# A nanobody against a SarA/Rot family regulator

The target is a SarA/Rot family transcriptional regulator from Mammaliicoccus sciuri, possibly just one domain of it: MNMNEVIAYEKKRLSIINKMKELENITMNEIVVLSILRECSLEKINLKFIRHEMNKLDVPFQRPIQYLYNKEFFKKNRSLDDERSIELTHIDYDRIDDILKKLKTLLEEI

The starting binder is a 113-residue nanobody: DVQLVESGGGLVQPGGSLRLSCAASESIFRGSFMAWYRQGPGEQRELVAVISTSGNTNYADSVKGRFTISRDNAKNMVYLLMSNLRPEDTAVYYCNRPLGGPWGQGTQVTVSS

Computed backbone of the complex, before any changes:
């Protein structure tokens, strides 16, 4: 794949991400969080796990987590095993699946 | 094609330990989170542990502090070290990538006095 093809692909990807912002009011950073949650798939997920995975991708952690929390994608609780540790619970996997499916559909249209 | 082979199960007394192994094909293993699941008698398969490509781990509450998941990326191997085993840990244990399929045969773990 040459440079022009890479740039054209990236422009298409960004256009789809902008459309997700219009339709779902969700950014690329939130989509990355949702993808990590879905791949982990546990009922309770340690916030440190998510932070580590976001840091590996050089994606900001705090604002996307707070935004998704405010939108009720999950709850935050202190861990029963470690009160200083935060766990994400009541993760709305059905809603996450709907969003990721919409993204997949948009990718297939271009 | 056999893409997932679990082993290391057996009969063990309460409080005992076992180390499960999973040999995965490169097509399943490469670049993927890996996980252990278990299925008890008459129950649905449940996720008990997950490990990211970099070795970051998370566990179901029922096994925290007792089970340790690990991986060897060079050998396409995933492990589950189970300690302080309880009768309720009795199940067939499976490995896979999350949201993956098809499944291997699994390995039976039986905890009984």
């Amino acid at each position: 794949m040459n440079m022009n093809e890479v740039i054209a692909y990236e422009k298409k990807r960004l256009s789809i991400i902008n459309k997700m912002k219009e339709l779902e009011n969700i950014t690329m950073n939130e989509i990355v969080v949702l993808s990590i949650l879905r791949e982990c798939s546990l009922e309770k997920i340690n916030l440190k796990f998510i932070r580590h995975e976001m840091n590996k991708l050089d994606v900001p952690f705090q604002r996307p987590i707070q935004y998704l929390y405010n939108k009720e994608f999950f709850k935050k609780n202190r861990s029963l095993d470690d009160e200083r540790s935060i766990e994400l619970t009541h993760i709305d996997y059905d809603r996450i699946d709907d969003i990721l499916k919409k993204l997949k559909t948009l990718l297939e249209e271009i | 094609d056999v893409q997932l082979v679990e082993s290391g199960g057996g009969l063990v007394q309460p409080g005992g330990s076992l180390r499960l192994s999973c040999a995965a094909s490169e097509s399943i293993f490469r670049g993927s989170f890996m996980a252990w699941y278990r299925q008890g008698p008459g129950e649905q398969r449940e996720l008990v542990a997950v490990i990211s490509t970099s070795g970051n781990t998370n566990y179901a509450d029922s096994v925290k502090g007792r089970f340790t998941i690990s991986r060897d990326n060079a050998k396409n191997m995933v492990y589950l070290l189970m300690s302080n085993l309880r009768p309720e840990d009795t199940a067939v244990y499976y490995c896979n990538r999350p949201l993956g399929g098809p499944w291997g045969q699994g390995t039976q773990v039986t905890v009984s006095s």

The site spans the target's helical residues R38, E39, C40, F49, H52, E53 and K56, loop residues including S41, L42, K44 and N46, and strand residue E87. The nanobody meets it with all three CDRs and some framework. Numbering is sequential along each chain, with no antibody scheme.

Each effect reflects a model's rating of a predicted interface, so structures and outcomes alike are computed, not measured. Every mutant is made from the running best and compared with it.

## The CDR1 and CDR2 face

Problem: What does F33->Y do in the binder's CDR1?

Solution: Predicted binding is about unchanged, and F33 stays. The phenylalanine rests against target E39, C40, F49 and E53. Tyrosine loses C40 but adds a hydrogen bond to E53, perhaps an even trade.

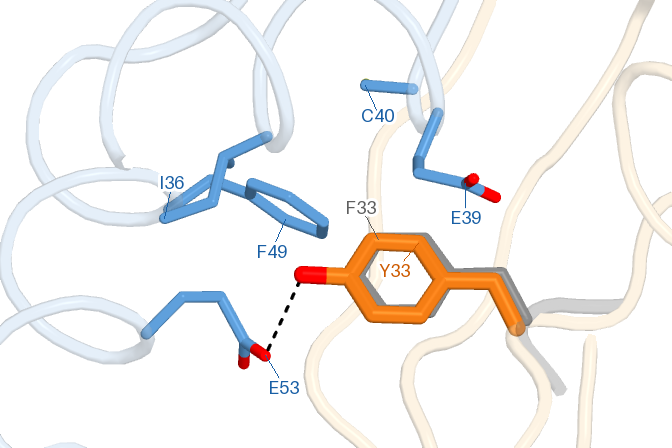
F33->Y near target E39, C40, F49 and E53, with the old side chain gray, the new one orange and target residues blue. In every panel, a dashed line is a polar contact in that particular model; the discussion ignores those that don't recur across predictions.

Problem: How does N56->L fare in CDR2?

Solution: This mutant is predicted to bind more weakly and is dropped. Asparagine lies against target F49 and H52, hydrogen-bonding to E53 and the F49 backbone. Leucine's side chain cannot make those bonds, which may be why the model finds no reliable placement.

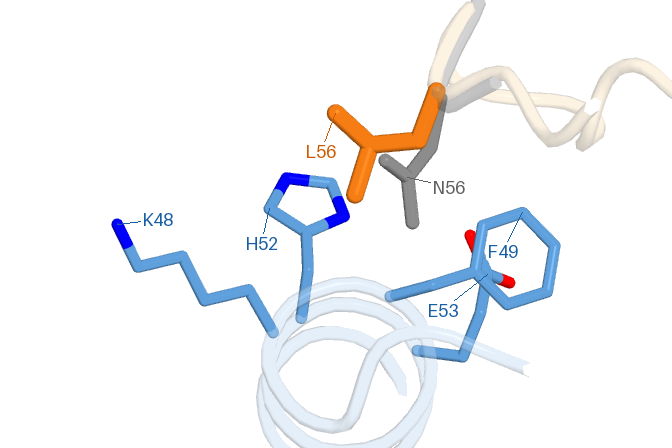
N56->L with target F49, H52 and E53.

Problem: What follows from V50->I, one extra carbon in CDR2?

Solution: Binding becomes far less likely, by the model, so valine remains. It nestles against target C40 and L42, whereas the mutant cannot be docked with confidence. Both side chains are nonpolar, suggesting that space is tight.

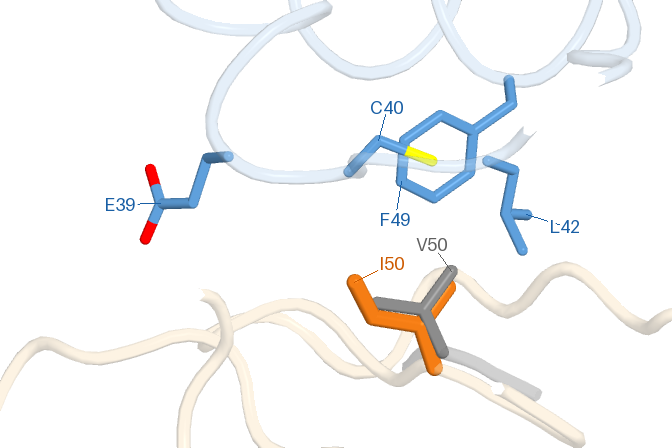
V50->I with target C40, L42 and F49.

Problem: What happens with S54->R in CDR2?

Solution: The model predicts much weaker binding, and serine stays. Serine touches and hydrogen-bonds to target K56. Arginine brings a long, positive side chain toward that lysine, a plausible reason why no convincing complex emerges.

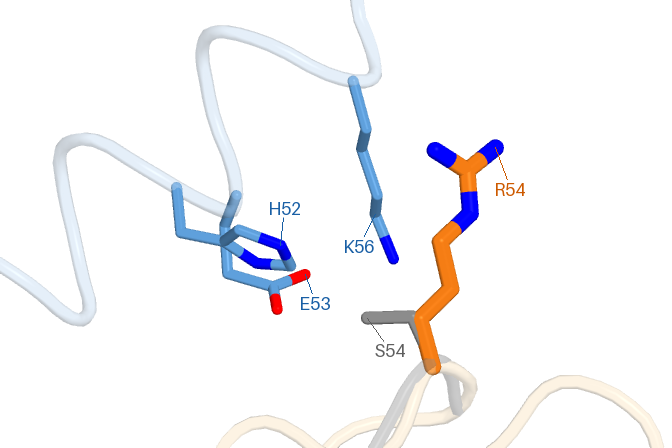
S54->R with target H52, E53 and K56.

## CDR3 and the length of CDR2

Problem: What is the effect of L99->H in CDR3?

Solution: The mutant is predicted to bind more tightly and becomes the running best. Leucine only leans on target R38. Histidine keeps that contact and adds a hydrogen bond, probably a better match for arginine's polar tip. Elsewhere, binder S54 gains a hydrogen bond to target E53, and binder D61 loses its packing against target K44.

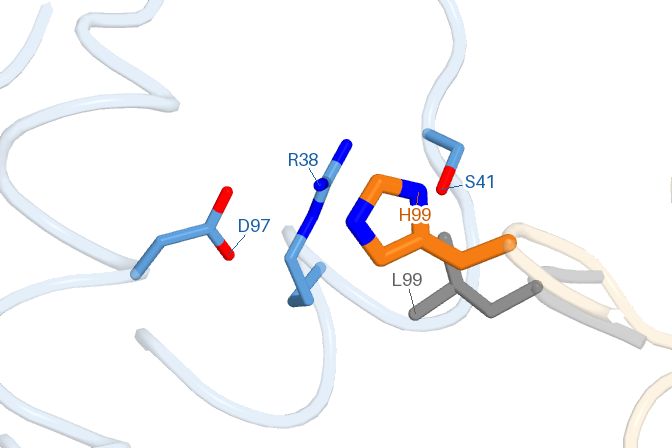
L99->H with target R38, S41 and D97.

Problem: How does S52->T, an added methyl in CDR2, compare?

Solution: It is less likely to bind, by the model, and is set aside. Threonine keeps serine's hydrogen bond to target E53 and adds packing against F49 and E53. However, binder S54 switches a hydrogen bond from target E53 to K56, so the methyl may disturb the neighboring network.

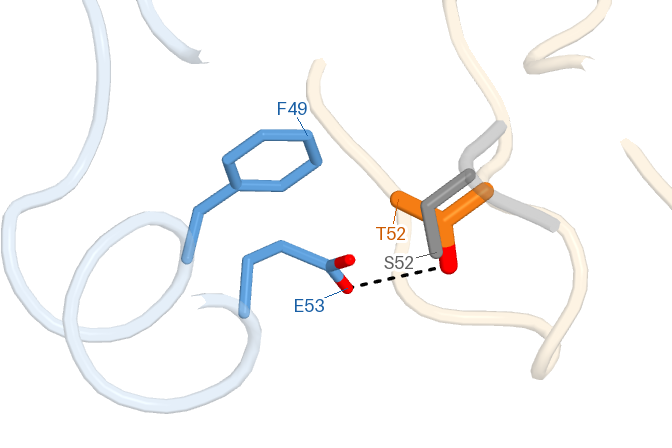
S52->T with target F49 and E53.

Problem: What does N58->D do farther along CDR2?

Solution: Tighter binding is predicted, and this mutant, which retains H99, is the new running best. Like asparagine, aspartate sits against target L42 and F49, but it also hydrogen-bonds to the N46 backbone. A carboxylate is a good acceptor for a backbone NH, which may explain the gain. Binder F33 also picks up contact with target C40, as in the starting design.

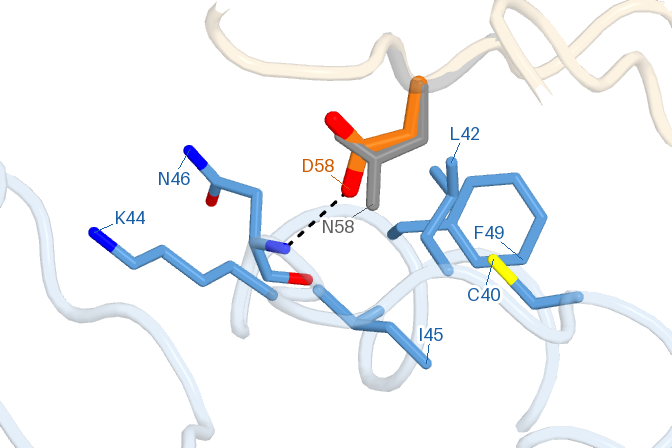
N58->D with target L42, N46 and F49.

Problem: What if V50->G removes a CDR2 side chain?

Solution: The mutant is predicted to bind far more weakly and is discarded. Valine's contacts with target C40 and L42 give way to an uncertain placement. Glycine probably leaves a cavity and may loosen the binder's strand.

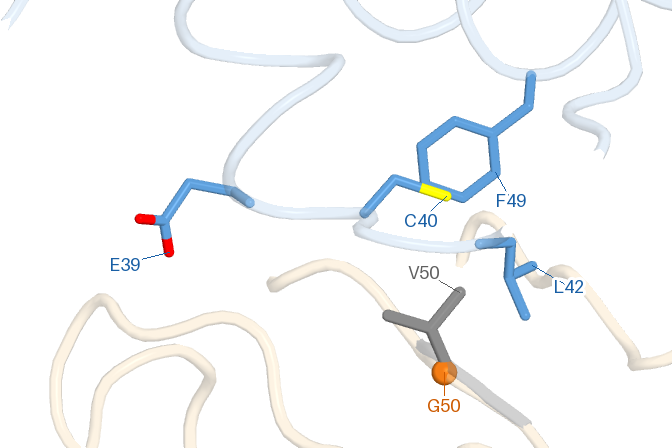
V50->G laid onto the earlier design's pose, with target C40 and L42.

## Around CDR2 and CDR1

Problem: How does the binder respond to Y59->S in CDR2?

Solution: The prediction hardly moves, and tyrosine stays. Either residue only grazes target L42, so the ring seems to contribute little to the interface.

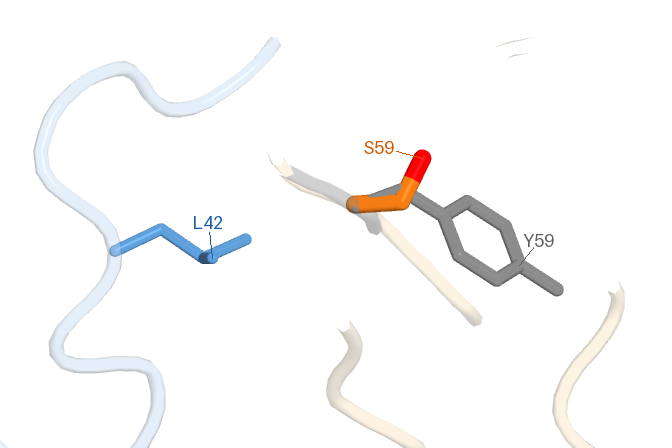
Y59->S with target L42.

Problem: What comes of F33->K in CDR1?

Solution: By the model, this mutant is much less likely to bind, so F33 remains. Lysine might seem suited to target E39 and E53, yet no dependable complex appears. Since tyrosine is tolerated, the likely need is an aromatic ring against those residues and target F49.

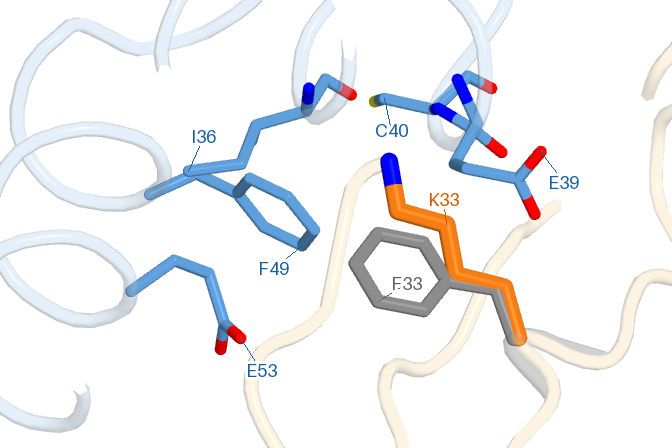
F33->K laid onto the earlier design's pose, with target E39, C40, F49 and E53.

Problem: How does S54->D fare in CDR2?

Solution: Predicted binding stays level, and the running best is unchanged. Serine now hydrogen-bonds to target H52 and E53 and touches K56. Aspartate keeps the H52 bond and forms a salt bridge with K56, but loses the E53 bond and puts like charge beside that glutamate. These effects may cancel.

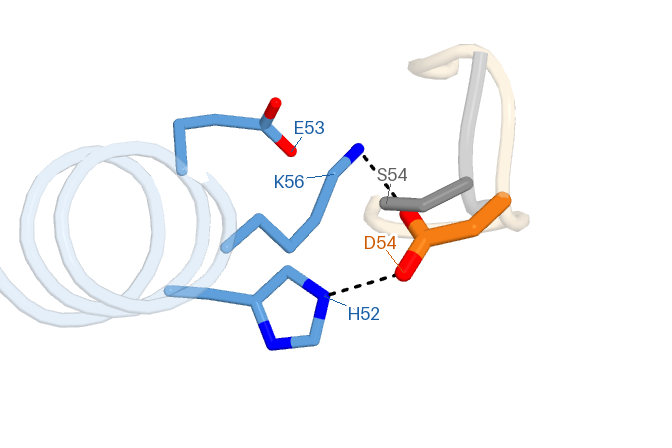
S54->D with target H52, E53 and K56.

Problem: What does S52->Y do in CDR2?

Solution: Far weaker binding is predicted, so serine is kept. Its small hydroxyl group bonds to target E53, while the tyrosine mutant has no trustworthy placement. The ring is probably too bulky for this spot.

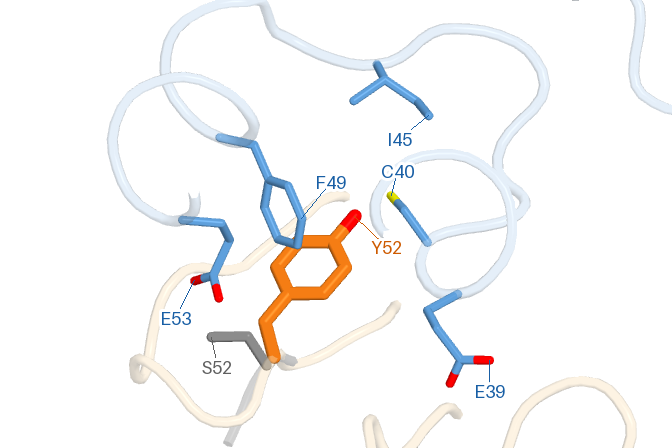
S52->Y laid onto the earlier design's pose, with target F49 and E53.

## The contacts of CDR3 and CDR2

Problem: What is the result of H99->G in CDR3?

Solution: The mutant is predicted to bind more weakly, and histidine stays. Glycine makes no lasting target contact, giving up both the hydrogen bond and the packing with target R38. Binder F33 also loses target C40. The order of histidine over both leucine and glycine suggests that engaging R38 in both ways helps.

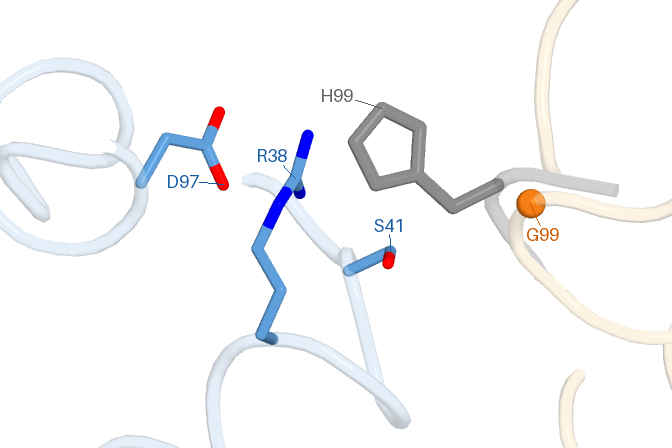
H99->G with target R38, S41 and D97.

Problem: What happens with S54->K in CDR2?

Solution: Binding is far less likely, by the model, and the substitution is dropped. Lysine still touches target K56 but loses serine's hydrogen bonds to H52 and E53. Together with the arginine result, this points to a long, positive side chain being unwelcome beside K56.

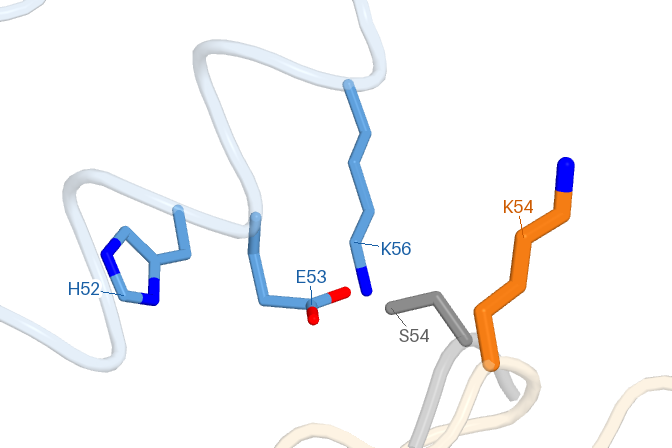
S54->K with target H52, E53 and K56.

Problem: How does Y59->R compare in CDR2?

Solution: The model expects about the same binding, so the running best stands. Arginine, like tyrosine and serine, merely brushes target L42. This position appears too peripheral for size or charge to matter much.

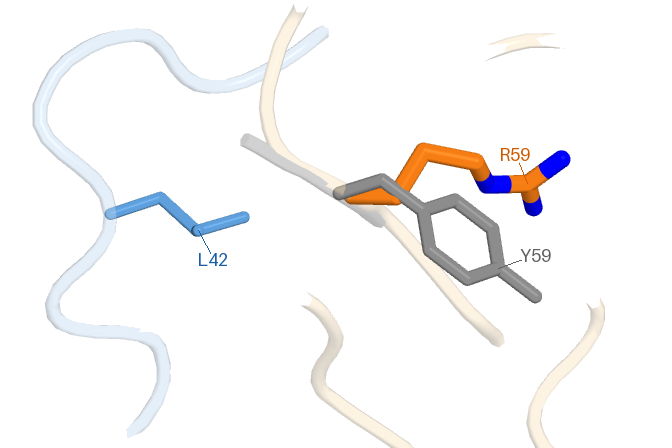
Y59->R with target L42.

Problem: What follows from S54->G in CDR2?

Solution: Predicted binding is essentially the same, and serine stays. Glycine gives up the hydrogen bonds to target H52 and E53 and scarcely reaches K56. Those bonds therefore seem dispensable, and their loss alone is unlikely to explain the lysine result.

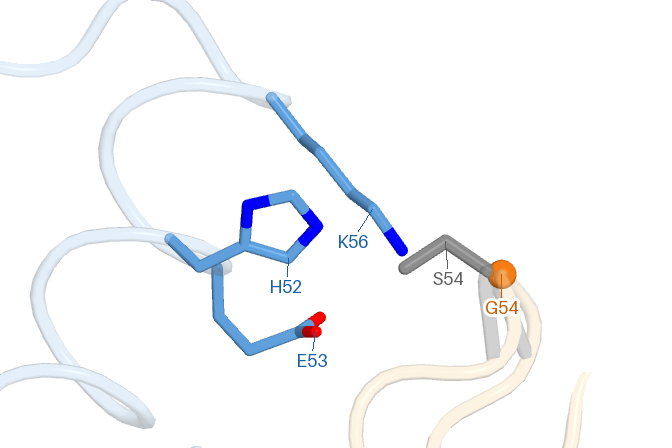
S54->G with target H52, E53 and K56.

Problem: What is the effect of S52->D in CDR2?

Solution: This mutant is predicted to bind much more weakly and is not kept. Serine can donate a hydrogen bond to target E53, whereas the larger, negative aspartate would likely repel it. The model settles on no clear binding mode.

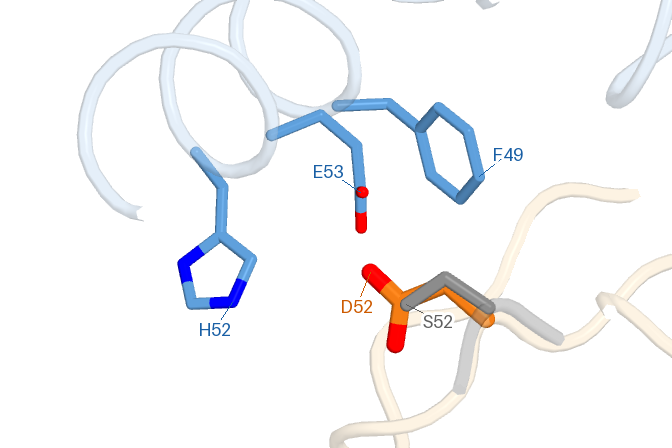
S52->D with target F49, H52 and E53.

Problem: What does V50->Y do in CDR2?

Solution: The model makes binding far less likely, and valine remains. The snug contact with target C40 and L42 is replaced by an unreliable placement, probably through crowding. Isoleucine, glycine and tyrosine together suggest a narrow size requirement.

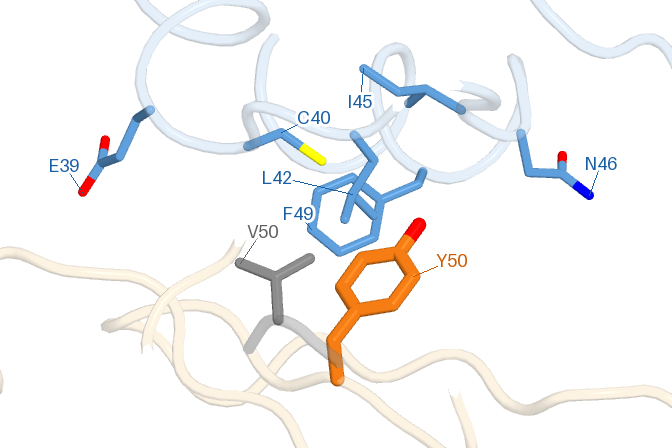
V50->Y with target C40, L42 and F49.

## The whole interface

The best design overall carries L99->H + N58->D. It is predicted to bind far more tightly than the starting nanobody, although its modelled interface is only moderately confident.

Its sequence is: DVQLVESGGGLVQPGGSLRLSCAASESIFRGSFMAWYRQGPGEQRELVAVISTSGNTDYADSVKGRFTISRDNAKNMVYLLMSNLRPEDTAVYYCNRPHGGPWGQGTQVTVSS

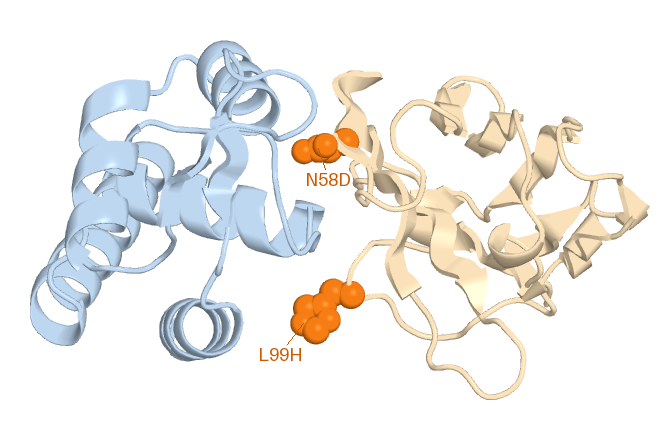
The final complex, with the target pale blue, the binder pale orange and the side chains that differ from the start as orange spheres.

## What this target wants

The predictions favor a closely fitted center. Binder position 33 does well with an aromatic ring against target E39, F49 and E53, and position 50 with valine against target C40 and L42. Toward target E53, they favor serine at binder position 52 and asparagine over leucine at 56.

The predicted gains come from keeping existing packing while adding a hydrogen bond: binder H99 to target R38, and binder D58 to the target N46 backbone. Binder L47, P98, D61 and K64 also contact the target, the last two through salt bridges to K44 and E87, but their importance is untested.

Binder position 59 tolerates very different side chains, and 54 accepts serine, glycine or aspartate. The predictions argue against lysine or arginine at 54, lysine at 33, glycine at 99, resizing V50, and adding bulk or negative charge at 52.